# Reading a nanobody interface on phosphoglycolate phosphatase

The nanobody in this walk-through covers a helix, an exposed strand and the neighbouring loops of phosphoglycolate phosphatase from an unclassified member of the Acidobacteriota. The helix presents mostly small side chains, while the strand is flanked by charged ones. All structures and outcomes here are computed predictions, not measurements, and real binding may differ.

Target sequence: MSDSLRVRAVIFDVDGTLVDSLAAYRVVAERAAAPYGLTISDAVVRDALNTTRPFWDLALPPDFADRAETMEKLRREAARLWPEVLRDHGRLCPDAERVLTGLRDRGAKLGIATASRRGSLEALQRVGLIDLFDAVVTREDVTRRKPDPEGLLTCASRLGIAPRDTAYVGDSPLDMEAAHAAGMAAIGLLGGAGDATVLSAAGADRLVESLAMLADVLTVLSTTVLR

Starting nanobody: QVQLQESGGGLVQAGSSLRLACAATGSTFSIDSMGWYRQAPGKQRGMVAIINRRGNTYYADSVKGRFTISRDNAKNTVYLQMNSLKPEDTATYYCHAVTLERRGGIIRVYYYWGQGTQVTVSS

In silico complex, binder last:
Amino acid sequence: MSDSLRVRAVIFDVDGTLVDSLAAYRVVAERAAAPYGLTISDAVVRDALNTTRPFWDLALPPDFADRAETMEKLRREAARLWPEVLRDHGRLCPDAERVLTGLRDRGAKLGIATASRRGSLEALQRVGLIDLFDAVVTREDVTRRKPDPEGLLTCASRLGIAPRDTAYVGDSPLDMEAAHAAGMAAIGLLGGAGDATVLSAAGADRLVESLAMLADVLTVLSTTVLR
Amino acid sequence: QVQLQESGGGLVQAGSSLRLACAATGSTFSIDSMGWYRQAPGKQRGMVAIINRRGNTYYADSVKGRFTISRDNAKNTVYLQMNSLKPEDTATYYCHAVTLERRGGIIRVYYYWGQGTQVTVSS
């Protein structure tokens, strides 16, 4: 008996989904915070990735001196460090190429909708995986961030596929919320920012332990007959 | 199959405390998490607090520090202790449960809702 979600398109988040960037987030935060004597825990990094709260609002003690000014300095320094840190510490998630190629061979349209800037796609661009995607929407392409569905809807529009025929794959509760707001199926990837509890609470339709499981979760509907 | 029954709502003055309870019956061994959502008139239903099987808790920013979720495993009941209540907390509060069905590396998610209990906070 098939438990699969029937789709014509699959749209992916990047960080924590196609690119394992959790270590890069911790490294960039630690380097930016080092002059201030702050230690950045994995828990704080995960909290920031799972909420709309600014990272440094979570990381700085409430009574930290010159808090607002320090937050802005930390934000700018982290942004400055990010390209190098992502290059050194960002890795493709396992099976990414094989899964994407397999979905495309089955006739799926593929998209990216990420809250990250276009530079965060470097790992995909370096190995040519970006060419497998029929549409790419980044932070520069939208005015509203997740959980607002703008990026997902923009991506689906560029793909020419209705949201109800689209699945969104991400690793945070913000991804699940955005997918539902867009009228898309929500697939949560475990092992990234969100655990099963927060992803299910945010409305995941399916959870998968690896990208490899997408082949079993999704049934790609042929578009050749429907034109 | 899970059934949820809320209790403990009511009308209170701002600054007061209130405790909600939600008792679960049925296939409760499959419950992975329980919690509370709320919906004020004209607003979307939103998460308030969740507690999972391992005891981890998650809160909406608007209630953090004022509300505490807890569970009594012997009674299959979760509680929401609501302190320092504000008029903005006025809403229908819904108990929520999630069950997970695991088949290899694929997990299906099932959602259960209570009928809701009214909390009204007057100024």

Numbering runs sequentially along each chain, without an antibody scheme. Initially, the binder's Y37, I50, N52 and Y58 meet the target between D195 and A201, and its CDR3 loop pairs backbone to backbone with target L207 and E209. Each round modifies the parent sequence, meaning the best design so far, and is judged against it.

## Round 1

The replacement is R to T at position 103 in CDR3, where arginine has no consistent contact with the target.

The predicted effect is neutral, and the parent sequence stays. Threonine finds no lasting partner either, which probably explains the indifference.

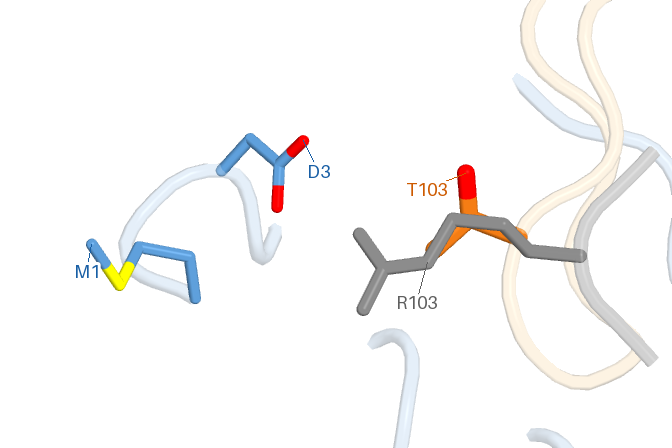
R to T at position 103, with the old side chain gray, the new one orange and target M1 and D3 blue. These views use one predicted model apiece and draw its polar contacts as dashes; the text counts only contacts that most of the models share.

## Round 2

CDR3 receives L to I at position 100, whose leucine only grazes target A196 and L207.

This has a negative predicted effect, so leucine remains. The variant cannot be placed reliably on the target. Isoleucine branches nearer the backbone and might disturb the loop, but the contacts offer no explanation.

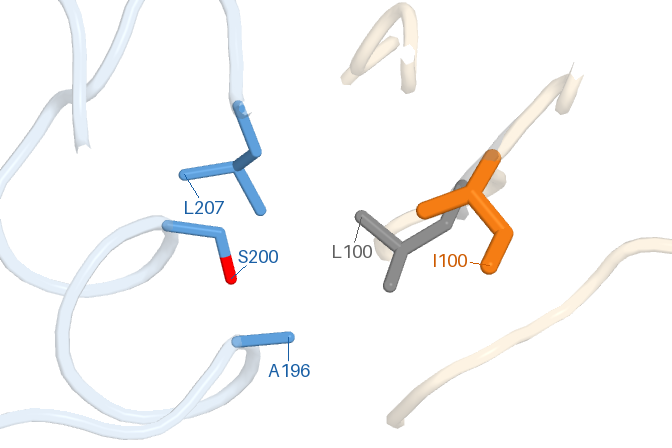
L to I at position 100, with target A196, S200 and L207.

## Round 3

Next comes Y to Q at position 111 in CDR3. The tyrosine hydrogen-bonds to the backbone of target S200 and A204.

The predicted effect is positive, and Q111 enters the parent sequence. Glutamine keeps only the S200 bond, but binder H96, V98 and V109 gain packing against target A201, S200 and A204, respectively. Removing the bulky ring may let these neighbours settle closer.

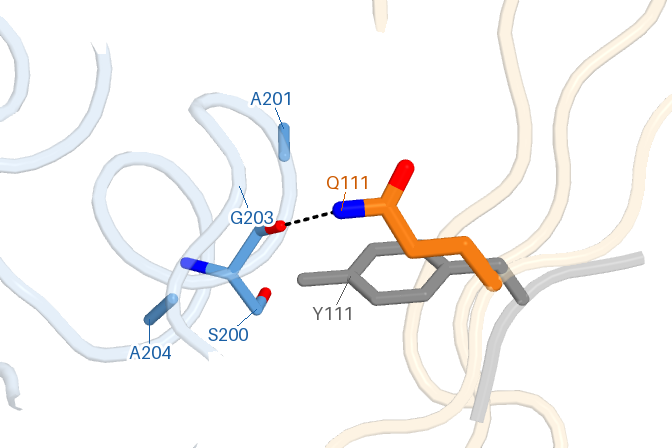
Y to Q at position 111, with target S200, A201, G203 and A204.

## Round 4

The replacement is R to L at position 108 in CDR3. Arginine lies against target D3 and R206, forming a salt bridge with the first while bringing its positive charge close to that of the second.

Leucine has a positive predicted effect and is carried forward. It still rests on both residues. Relief from charge repulsion plausibly outweighs the lost salt bridge.

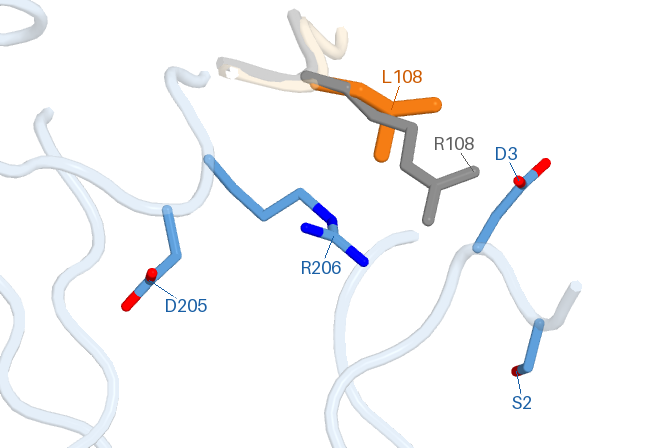
R to L at position 108, with target D3, D205 and R206.

## Round 5

This round tries Q to K at position 111, where glutamine hydrogen-bonds to the backbone of target S200.

The prediction is essentially unchanged, and glutamine stays. Lysine bonds instead to the backbone of target G203 and A204 and forms a salt bridge with D205. The cost of stripping water from a charged group may cancel these gains.

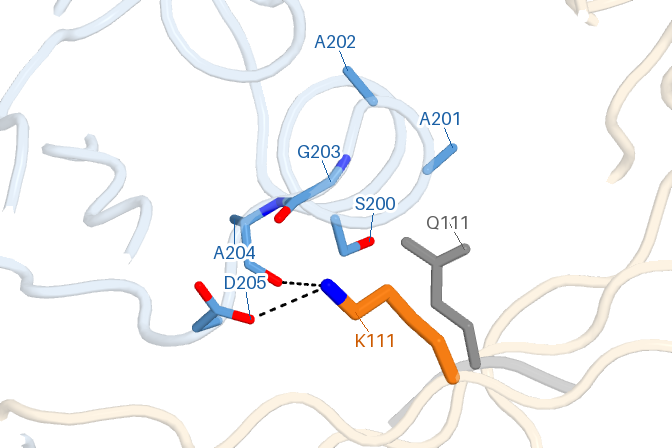
Q to K at position 111, with target S200 through D205.

## Round 6

The same glutamine, with its bond to target S200, now undergoes Q to L at position 111.

Here the predicted effect is positive, and L111 joins the parent sequence. Leucine merely brushes target S200, A201 and G203, and binder I106 loses contact with target M213. These contacts do not explain the gain, though they suggest that a hydrogen bond here is dispensable.

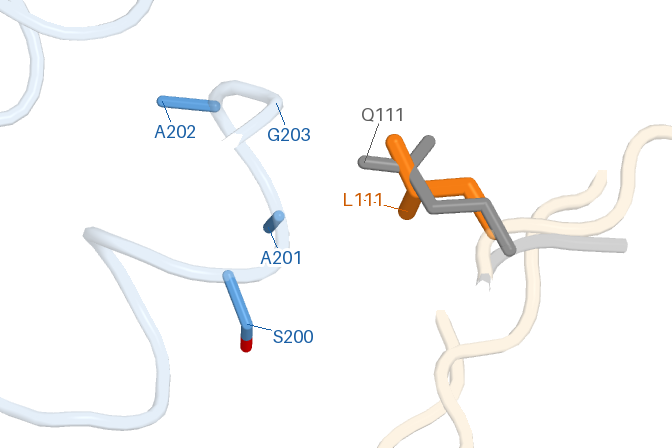
Q to L at position 111, with target S200 through G203.

## Round 7

The replacement L to R at position 108 returns arginine to the spot where leucine rests on target D3 and R206.

The predicted effect is negative, so leucine is kept. The D3 salt bridge returns, along with the like charge beside R206, and binder V109 loses its packing on R206. This supports the repulsion proposed in round 4.

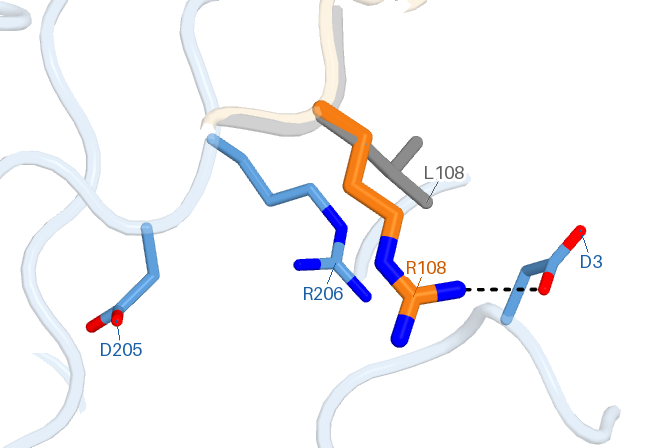
L to R at position 108, with target D3, D205 and R206.

## Round 8

In CDR2, the replacement is Y to H at position 58. Tyrosine hydrogen-bonds to target D195 and lies across D195, T197 and V198.

With a negative predicted effect, the variant is set aside. Histidine retains only the V198 contact, probably because it is too short to span this patch.

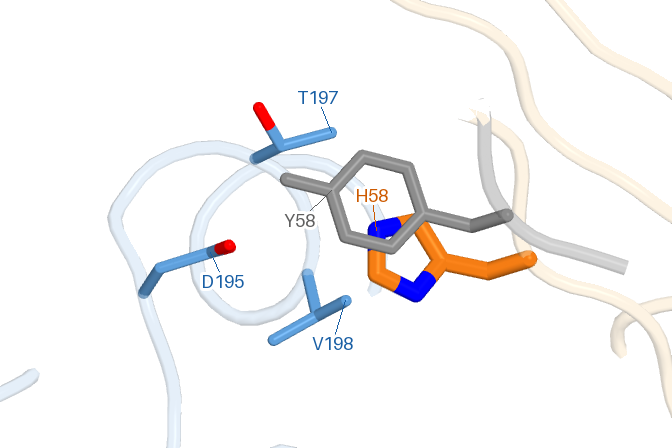
Y to H at position 58, with target D195, T197 and V198.

## Round 9

Y to F at position 58 preserves the ring that covers target T197 and V198, without the hydroxyl available to D195.

Again the predicted effect is negative, and tyrosine stays. Phenylalanine touches T197 and V198 but loses D195. Elsewhere, binder I106 gains contact with target M213, while binder V109 loses a backbone bond to target D205. Both replacements at position 58 suggest that the hydroxyl matters.

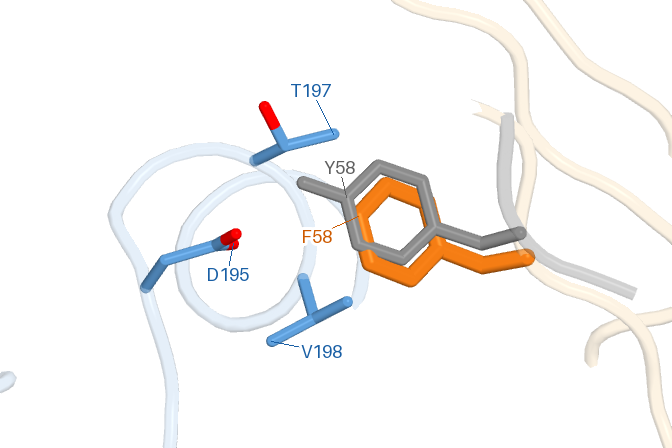
Y to F at position 58, with target D195, T197 and V198.

## Round 10

Four CDR3 replacements arrive together: R to Y at position 103, I to Y at position 106, L to D at position 108 and L to Q at position 111. In the parent sequence, R103 now forms a salt bridge with target D3. I106 touches target V217, L108 meets D3 and R206, and L111 skims S200, A201 and G203.

The predicted effect is strongly negative, and none is kept. Y103 bonds to the backbone of target M1, Y106 covers V208, D216 and V217, and Q111 bonds to the S200 backbone. D108 makes a hydrogen bond to target S2 and a salt bridge with R206. Losing the D3 bridge and binder Y58's packing on target D195 may contribute, but no single replacement can be blamed.

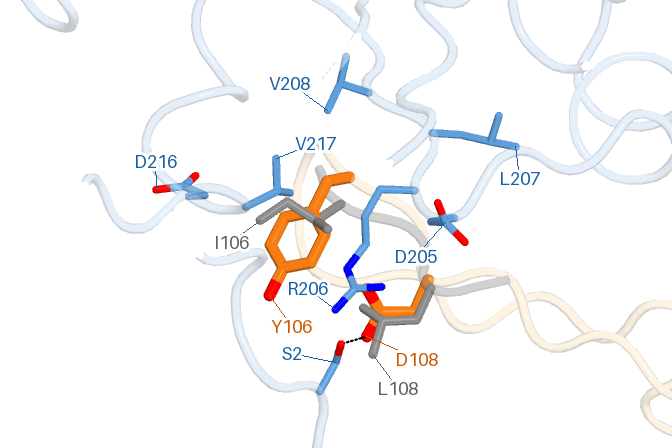
I to Y at position 106 and L to D at position 108, with target S2, R206, V208, D216 and V217.

## Round 11

The replacement is L to W at position 108, where leucine contacts target D3 and R206.

The predicted effect is neutral, leaving leucine in place. Tryptophan meets the same pair, and binder I106 picks up target M213. The site seems to tolerate an uncharged, bulky side chain without rewarding the extra size.

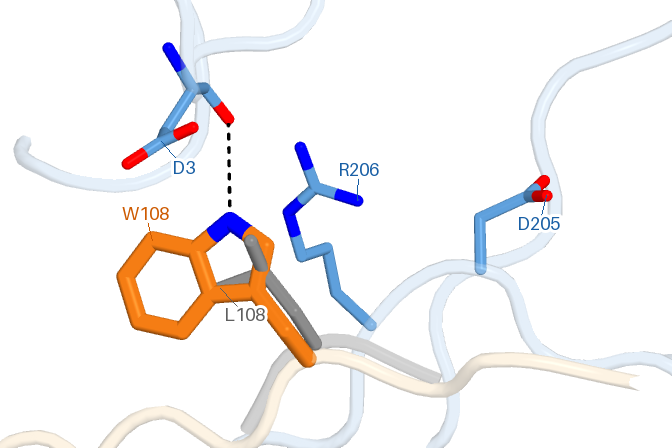
L to W at position 108, with target D3, D205 and R206.

## Round 12

This round combines N to H at position 52, Y to E at position 58, G to K at position 105 and L to V at position 108. In CDR2, N52 and Y58 hydrogen-bond to target T197 and D195, respectively. In CDR3, G105 shares a backbone bond with target E209, and L108 sits against D3 and R206.

Together they have a strongly negative predicted effect and are dropped. No dependable binding arrangement emerges, so new contacts cannot be read. Disturbing several hydrogen-bonding positions at once, and putting glutamate near acidic D195, are possible causes.

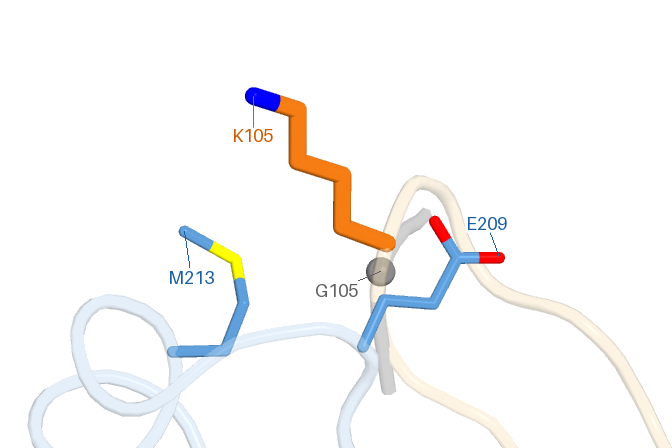
G to K at position 105, with target E209 and M213.

## Round 13

G to W at position 105 alters only the glycine whose backbone pairs with target E209.

The predicted effect is strongly negative, and glycine remains. Tryptophan leans on target M213, but the E209 bond disappears. Glycine permits backbone angles that other residues disfavor, and the loop may need that freedom to reach E209.

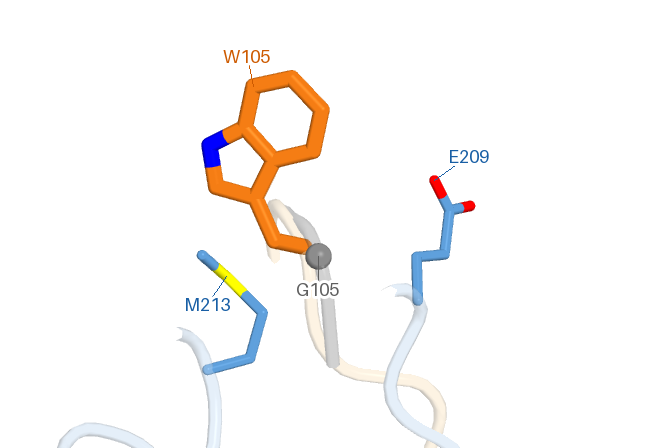
G to W at position 105, with target E209 and M213.

## Round 14

CDR3 takes H to F at position 96, R to F at position 103, I to D at position 106 and I to W at position 107. Beforehand, H96 touches target A201, R103 pairs with D3, and I106 rests on V217. I107 both lies against target L207 and bonds to its backbone.

The parent sequence stays, because the predicted effect is strongly negative. The variant's placement is too uncertain to assign contacts. A charge beside nonpolar V217 or a large ring beside L207 could upset the strand pairing, though neither is tested alone.

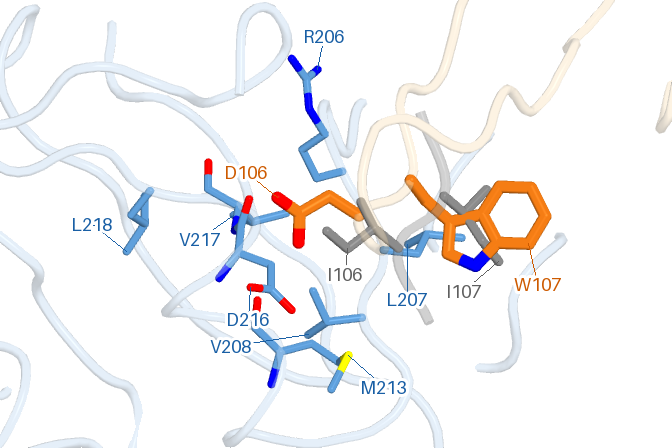
I to W at position 107 and I to D at position 106, with the variant laid onto the earlier design's pose near target L207, V208, D216 and V217.

## Round 15

The replacements are S to A at position 33 in CDR1 and, in CDR3, R to K at position 102, V to P at position 109 and L to K at position 111. S33 grazes target T197, R102 has no stable partner, and L111 brushes S200, A201 and G203. V109 contacts target S200 and A204 through L207, with a backbone bond to D205.

The predicted effect is positive, and all four are carried forward. A33 sits against target T197, and K102 forms a salt bridge with E209. P109 touches target S200 and D205 without the backbone bond, consistent with proline's lack of an amide hydrogen. K111 bonds to the backbone of target G203 and A204 and pairs with the charge of D205.

The binder also shifts. Its I50 gains target A202, while Y58 leaves D195 and T197 and reaches target N50 and P173. K111 alone is no improvement in round 5, so the benefit may come from the other replacements or from the combination.

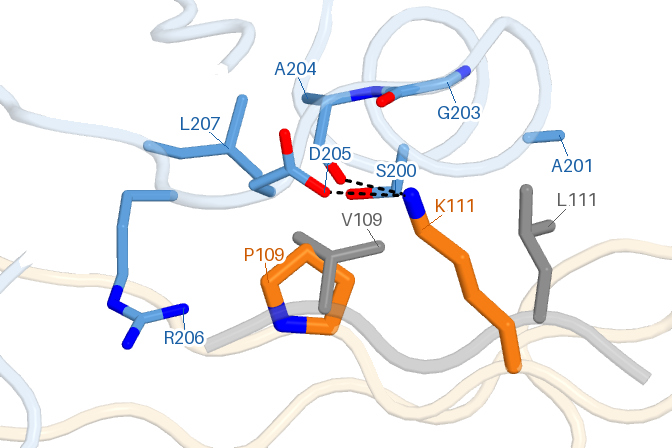
V to P at position 109 and L to K at position 111, with target S200, G203, A204 and D205.

## Round 16

This round makes D to N at position 32 in CDR1, plus R to V at position 103, I to N at position 106 and K to D at position 111. D32 lightly touches target T197, and I106 lies on D216 and V217. R103 and K111 form salt bridges with target D3 and D205.

The predicted effect is strongly negative, and the parent sequence stands. The binder sits differently, with N32 against target A201, N106 just reaching R53, and V103 and D111 lacking consistent partners. Losing two salt bridges and a nonpolar contact together may undo the earlier arrangement.

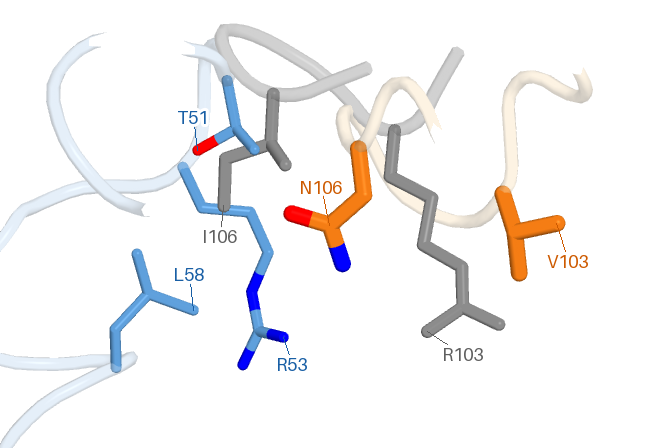
I to N at position 106 and R to V at position 103, with the old binder laid onto the new pose near target T51, R53 and L58.

## The resulting design

The best design comes from round 15. It carries A33, K102, L108, P109 and K111, has a confidently modelled interface, and is predicted to be far better than the start.

Final sequence: QVQLQESGGGLVQAGSSLRLACAATGSTFSIDAMGWYRQAPGKQRGMVAIINRRGNTYYADSVKGRFTISRDNAKNTVYLQMNSLKPEDTATYYCHAVTLEKRGGIILPYKYWGQGTQVTVSS

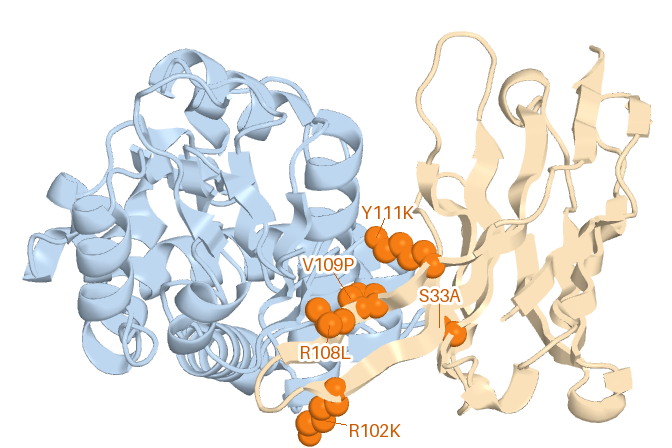
The whole final complex, with the target pale blue, the binder pale orange and side chains that differ from the start as orange spheres.

## What this target wants from a binder

Along the target's strand, the predictions favor backbone pairing from binder G105 and I107 to E209 and L207, with nonpolar I106 against V217. Beside target R206, position 108 does better with uncharged leucine or tryptophan than with arginine.

Over the helix, the modelled interface uses packing from binder A33, I50, H96, V98, L100 and P109, and hydrogen bonds from Y37 and N52. Position 58 favors tyrosine, which bonds to target D195 before the shift and E177 afterwards. Framework M47, D61 and K64 extend the final contact across target E177, T51 and T52.

Binder K102, R103 and K111 complement target E209, D3 and D205, although none of these bridges is shown to help alone. Among single replacements at position 111, leucine fares best.

The predictions argue against bulk at position 105, positive charge at 108, isoleucine at 100 and loss of the hydroxyl at 58. Every combination that replaces I106 also fares badly, though its share of the damage is unknown.